# Side-chain replacements in a minibinder against a WYL domain-containing protein

The target was a WYL domain-containing protein from a Candidatus Woesearchaeota archaeon, or possibly one domain of it.

Target sequence: MIEDFIVQPQKMVLYCFSTEHLQKKDKVRFYYALKGRDGKTGIVKLAKIQHIGKGVLLVPYMYDEDVTQFFRVWNLNYKRQKVIVDEETDMVRKP

Starting 65-residue minibinder: MNEKKLKELFKRMIKRFPATGVMMKELVKDKEIDDSTIELGKKMYKLMNKEQREYALKILDAMEQ

This is the structural model for those sequences.
């Protein structure tokens, strides 16, 4: 039975973006929408995005277009690349 | 559109289109709508695809009594 070895490749989209060209007001509003004022109502949490570092998001493929539109609304400079992510190693625990 | 219908619209939009739904919610949180908010709203509307617009209309039609 192989269900104990769960390796499920996950299609994601890696976004690299910059907000340095935005005015302060727009930068604040962008991050409020991105992370939420309470950390629970922002796009990161709701779309299960991994905020890897400054200007770097790992977005589930199903939300790719939605996030692209979000970036375009704020006129962000960004790059995106489709990736396959292995969520693996620590899951391999067979009793 | 009253506040109750608006909240329900945002709730349903967020479930299917989290980024678009959150943007709608953030745009209407300001007590005073300034020019930058109007410009963001216009850009959001222009960037919504057909599926997103049709889903929003479906929600609004379902709430019509």

The target's largely helical site combined nonpolar residues, including Ala33, Ile43, Leu46, Phe70, Val73 and Trp74, with polar ones such as Lys25, Arg29, Asp66 and Gln69. All structures and binding effects described here were computed rather than measured. Each variant was made from the best design so far, termed the template.

## p.Met44Leu

Met44, in binder helix 3, rested against target Val73. Given p.Met44Leu, the binder was predicted to bind about as before, and the template was retained. Leucine also reached Val73, suggesting that either nonpolar side chain sufficed. Elsewhere, binder Thr20 gained a hydrogen bond to target Gln69.

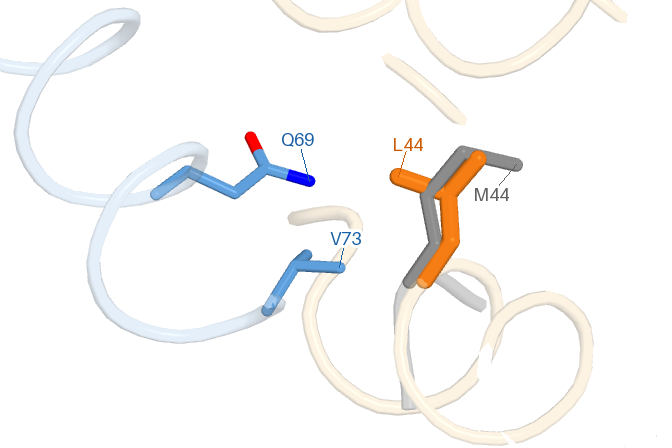
The p.Met44Leu replacement, with the old side chain gray, the new one orange, and target Gln69 and Val73 blue. These views use one predicted model apiece and draw its polar contacts as dashes; some don't hold up in repeat predictions, and the text doesn't count them.

## p.Lys46Ser

Binder Lys46, also in helix 3, had no persistent target contact. With p.Lys46Ser, modelled binding appeared unaffected, and the template stood. Serine likewise found no partner, which probably explained the tolerance, although binder Ala19 lost contact with target Phe70.

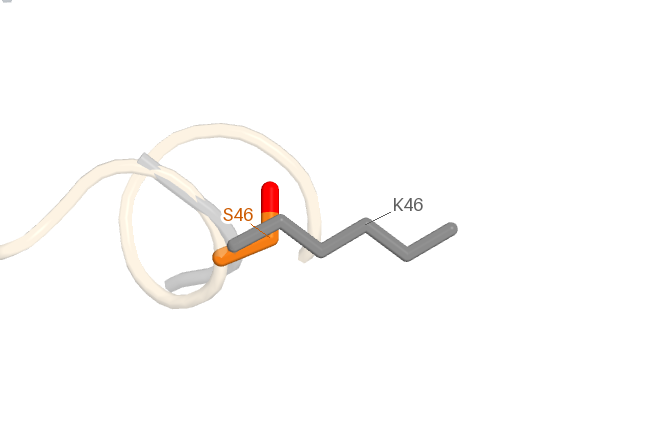
The p.Lys46Ser replacement, with no target residue near enough to draw.

## p.Ile33Pro

Ile33 occupied a binder loop without steadily touching the target. The p.Ile33Pro variant was predicted to be a far better binder and became the template. Proline made no lasting contact either, so contacts did not explain the gain. Its ring may have stiffened the loop in a suitable shape.

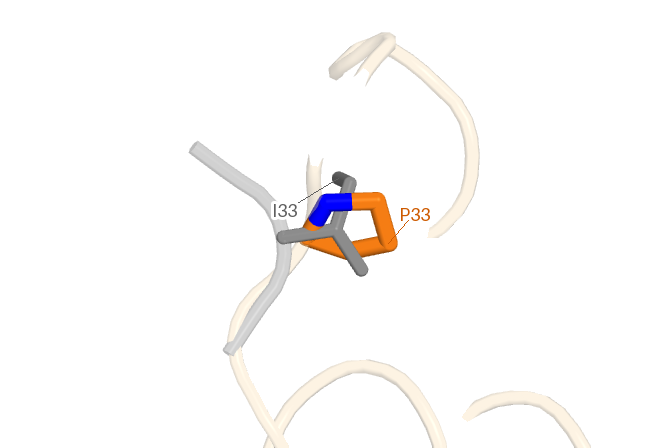
The p.Ile33Pro replacement, with no target residue in drawing range.

## p.Lys43Arg

Lys43, in binder helix 3, lay against target Val73 and hydrogen-bonded to the backbone of target Arg72. The p.Lys43Arg variant was expected to bind more avidly and was carried forward. Arginine kept the packing but bonded to the Val73 backbone instead, perhaps aided by its longer reach. The gain came despite lost contacts of binder Met23, Asn49 and Gln52 with target Val73, Glu65 and Asp66, respectively.

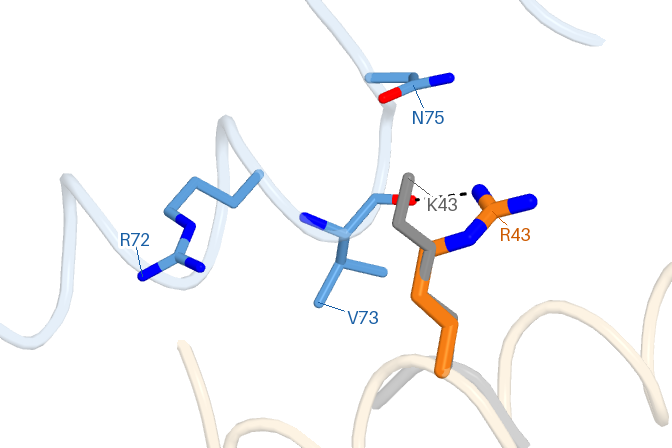
The p.Lys43Arg replacement beside target Arg72, Val73 and Asn75.

## p.Leu47Phe

Leu47, in binder helix 3, nestled against target Gln69, Arg72 and Val73. In the model, p.Leu47Phe left complex formation essentially unaffected and was not adopted. Phenylalanine covered the same residues, suggesting that extra bulk offered little, even with new backbone-mediated hydrogen bonds linking it to Gln69 and binder Arg43 to target Arg72.

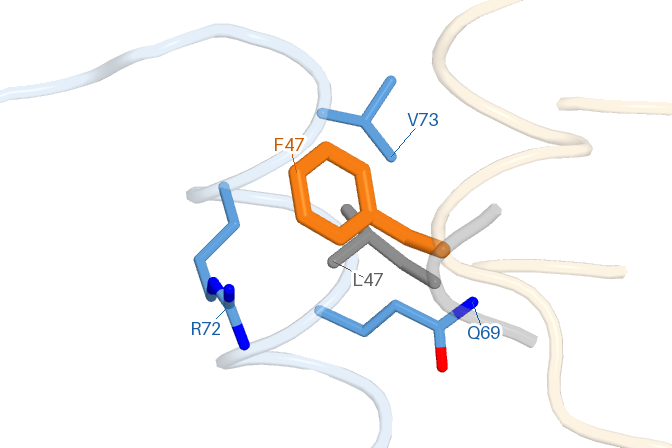
The p.Leu47Phe replacement beside target Gln69, Arg72 and Val73.

## p.Thr37Val

Thr37, in binder helix 3, leaned on target Arg29 and hydrogen-bonded to it. Given p.Thr37Val, the binder was predicted to bind far worse, so threonine stayed. Valine preserved the packing, and binder Met23 regained target Val73, but the hydrogen bond vanished. Since valine resembles threonine in shape, the missing hydroxyl was the likely cause.

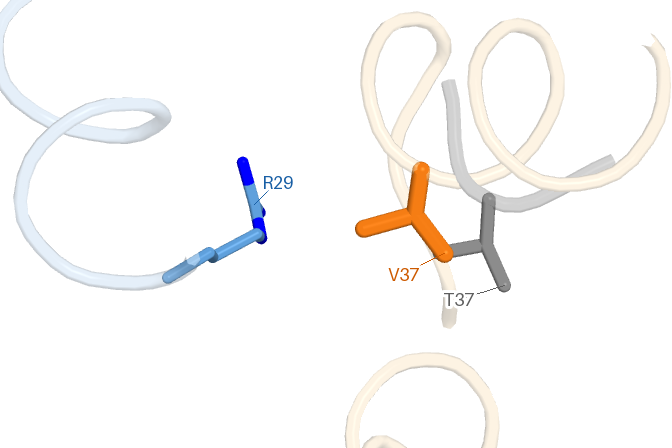
The p.Thr37Val replacement beside target Arg29.

## p.Ala19Gly

Ala19, in binder helix 2, fitted against target Ile43, Asp66 and Phe70, with a backbone hydrogen bond to Asp66. With p.Ala19Gly, computed binding appeared greatly diminished, and alanine was kept. The variant could not be placed reliably on the target. Removing the methyl group may have both reduced packing and loosened the helix.

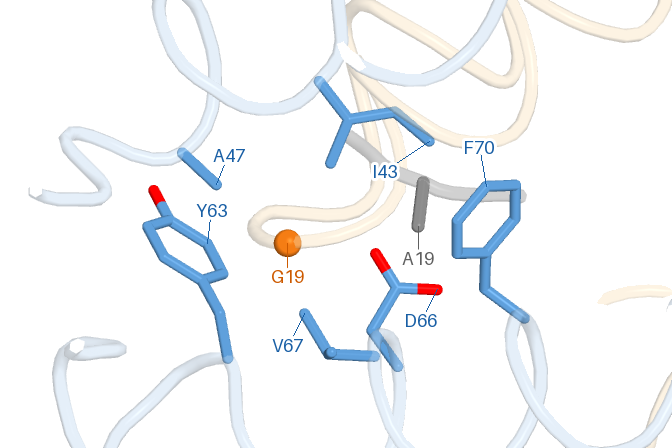
The p.Ala19Gly variant laid onto the template's pose, with target Ile43, Ala47, Tyr63, Asp66, Val67 and Phe70.

## p.Phe17Ile

Binder loop residue Phe17 only grazed target Asp66. The p.Phe17Ile variant was predicted to be about as good a binder as the template, which remained. Isoleucine settled against Asp66, but nonpolar contact with a charged residue presumably added little.

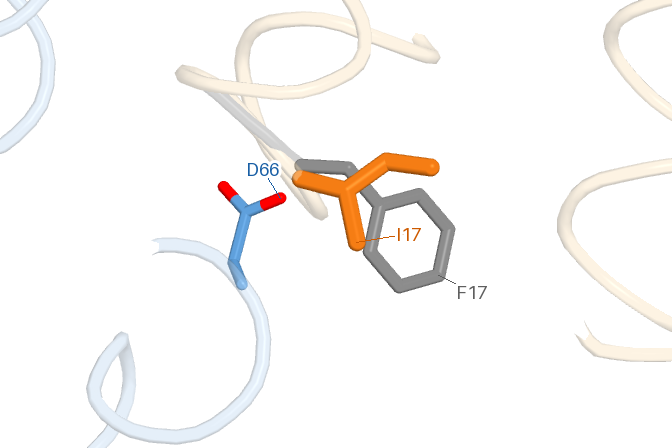
The p.Phe17Ile replacement beside target Asp66.

## p.Arg16Tyr

Arg16, in binder helix 1, had marginal contact with target Tyr63. The p.Arg16Tyr variant was expected to bind about as well as the template and was set aside. Tyrosine also merely brushed Tyr63, consistent with the similar result.

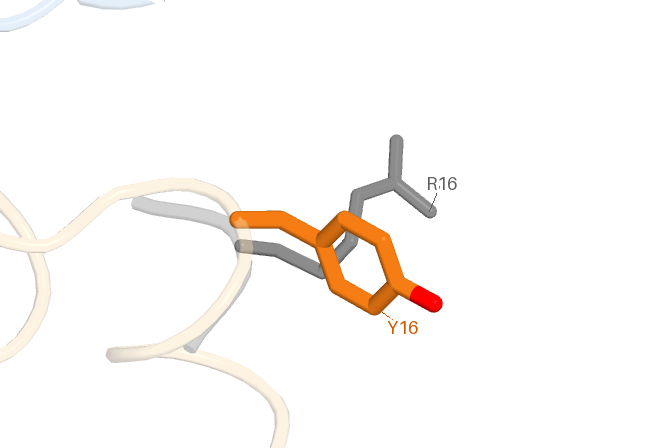
The p.Arg16Tyr replacement, with no target residue close enough to show.

## p.Ser36Pro

Ser36, in binder helix 3, scarcely reached target Arg29. The p.Ser36Pro replacement was predicted to strongly disfavor complex formation and was dropped. No dependable binding arrangement emerged. Proline, which restricts the backbone and lacks an amide hydrogen, may have distorted the helix beside binder Thr37.

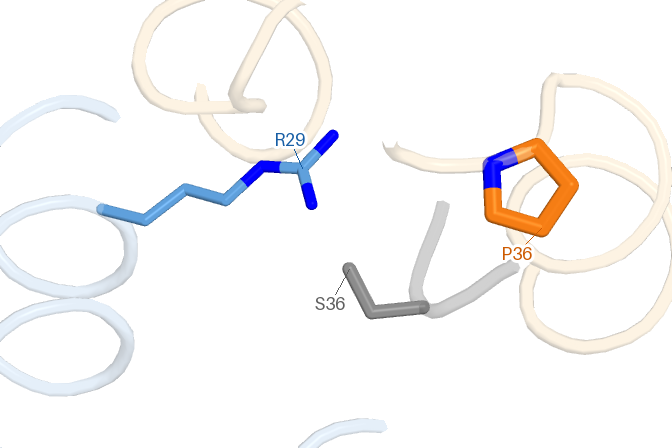
The p.Ser36Pro variant laid onto the template's pose, with target Arg29.

## p.Arg16Phe

Binder Arg16, still skimming target Tyr63, was next exchanged for phenylalanine. Given p.Arg16Phe, the binder was predicted to bind much worse, and arginine stayed. The variant's placement was uncertain, and the slight original contact offered no explanation. Because tyrosine had been tolerated, this position may have needed some polarity.

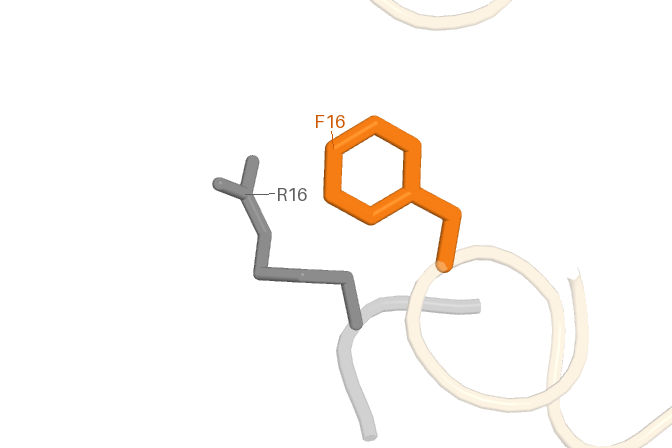
The p.Arg16Phe variant laid onto the template's pose, with no target residue near enough to draw.

## p.Glu26Met

In the template, Glu26 of binder helix 2 lightly touched target Arg29. With p.Glu26Met, modelled binding appeared enhanced, and this variant became the template. Methionine lay against target Ala33, whose nonpolar surface probably suited a flexible hydrophobic chain better than a carboxylate.

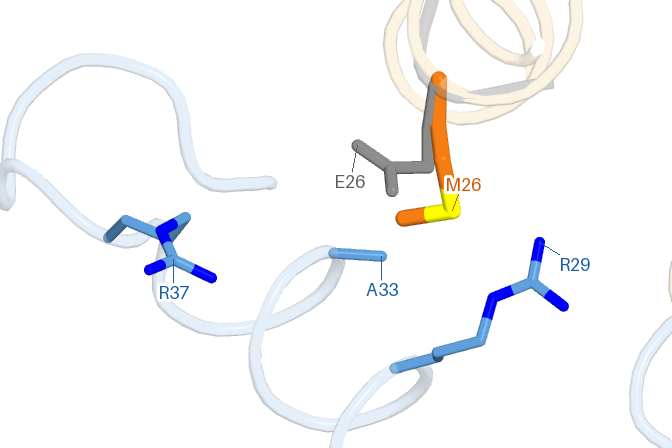
The p.Glu26Met replacement beside target Arg29, Ala33 and Arg37.

## p.Pro18Glu

Pro18, at the start of binder helix 2, sat against target Leu46, Ala47 and Tyr63. The p.Pro18Glu variant was predicted to be a far worse binder and was discarded. Its bound position could not be assigned with confidence. Glutamate plausibly sacrificed rigidity while bringing charge to a largely nonpolar patch.

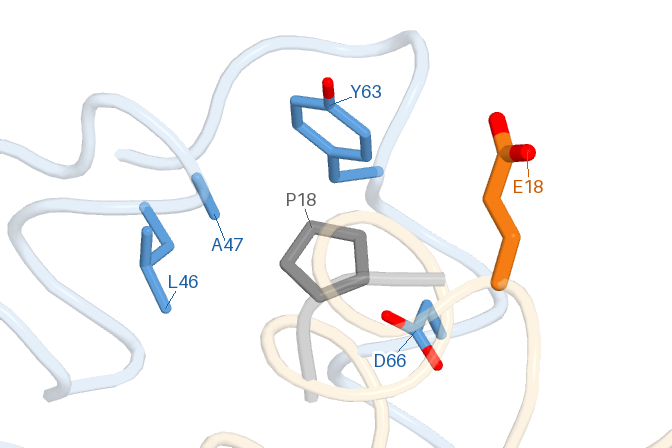
The p.Pro18Glu variant laid onto the template's pose, with target Leu46, Ala47, Tyr63 and Asp66.

## p.Phe17Lys

Binder Phe17 still made only glancing contact with target Asp66. The p.Phe17Lys variant was expected to bind far less avidly, so the template stood. Lysine found no stable partner, the binder shifted, and its Leu47 lost a backbone hydrogen bond to target Gln69. Given the tolerance of isoleucine, a hydrophobic residue here may have supported the loop's shape.

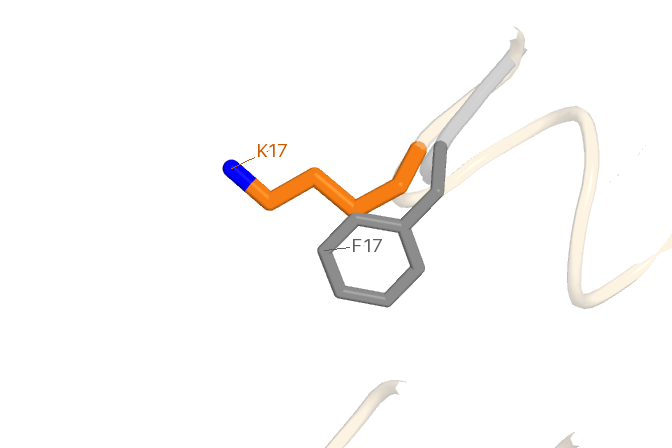
The p.Phe17Lys replacement, with the template laid onto the new pose and no target residue in drawing range.

## p.Leu47Tyr

Binder Leu47 contacted target Gln69, Arg72 and Val73, with a backbone hydrogen bond to Gln69. As modelled, p.Leu47Tyr left complex formation about the same and was not kept. Tyrosine preserved these contacts, again suggesting that leucine was large enough. Binder Arg43 gained a hydrogen bond to the target Arg72 backbone but lost its packing against Val73.

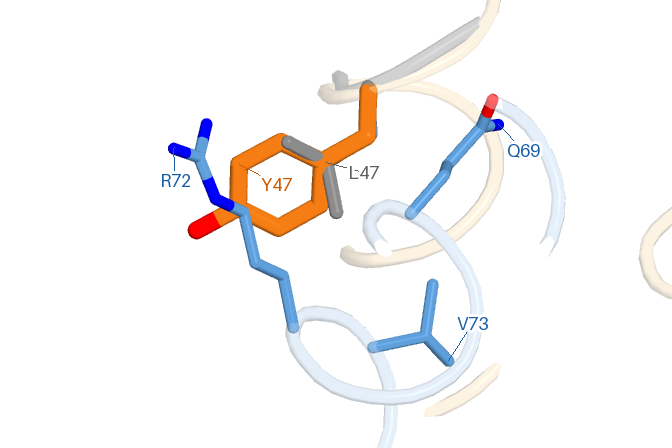
The p.Leu47Tyr replacement beside target Gln69, Arg72 and Val73.

## p.Asp30Glu

In the template, binder loop residue Asp30 just brushed target Arg29. Given p.Asp30Glu, the binder was predicted to bind much as before, and aspartate remained. Glutamate made no sustained contact, suggesting that this position contributed little, although binder Met26 lost touch with target Ala33.

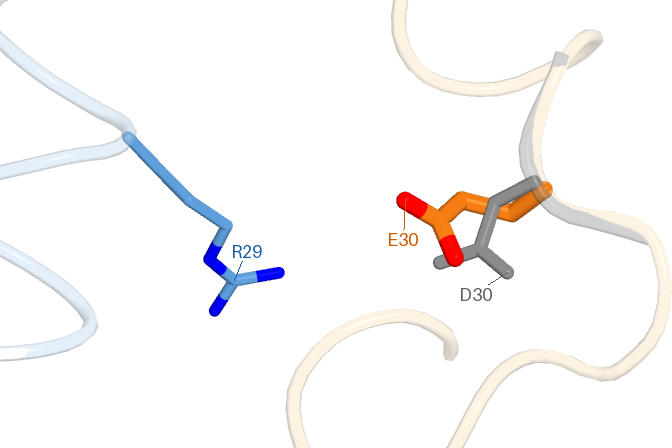
The p.Asp30Glu replacement beside target Arg29.

## p.Ile33Pro, p.Lys43Arg and p.Glu26Met together

The best design carried these three replacements. It had a confidently modelled interface and was predicted to bind far better than the starting design.

Final sequence: MNEKKLKELFKRMIKRFPATGVMMKMLVKDKEPDDSTIELGKRMYKLMNKEQREYALKILDAMEQ

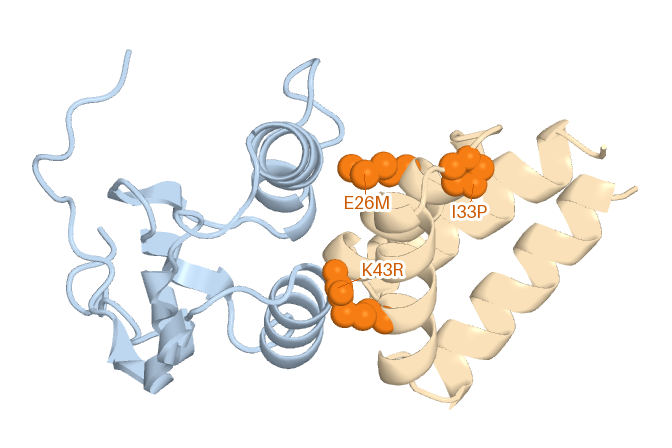
The whole final complex, with the target pale blue, the binder pale orange, and the replaced side chains as orange spheres.

In binder helix 2, the predictions favored compact nonpolar residues: Pro18 against target Leu46, Ala47 and Tyr63, and Ala19 against target Ile43 and Phe70. They also preferred hydrophobic Met26 over target Ala33. In helix 3, they favored the Thr37 hydroxyl for target Arg29 and the long Arg43 side chain for the target Val73 backbone, with proline at position 33 in the preceding loop.

Other binder residues supported the modelled interface but were never varied. Ile14, Val22, Met23 and Leu40 supplied nonpolar packing, while Thr20, Asp34 and Gln52 made polar contacts with target Asp66, Lys25 and Gln69, respectively.

Aromatic bulk at binder position 47 brought no computed benefit. The predictions argued strongly against phenylalanine at 16, lysine at 17, glutamate at 18, glycine at 19, proline at 36 and loss of the hydroxyl at 37.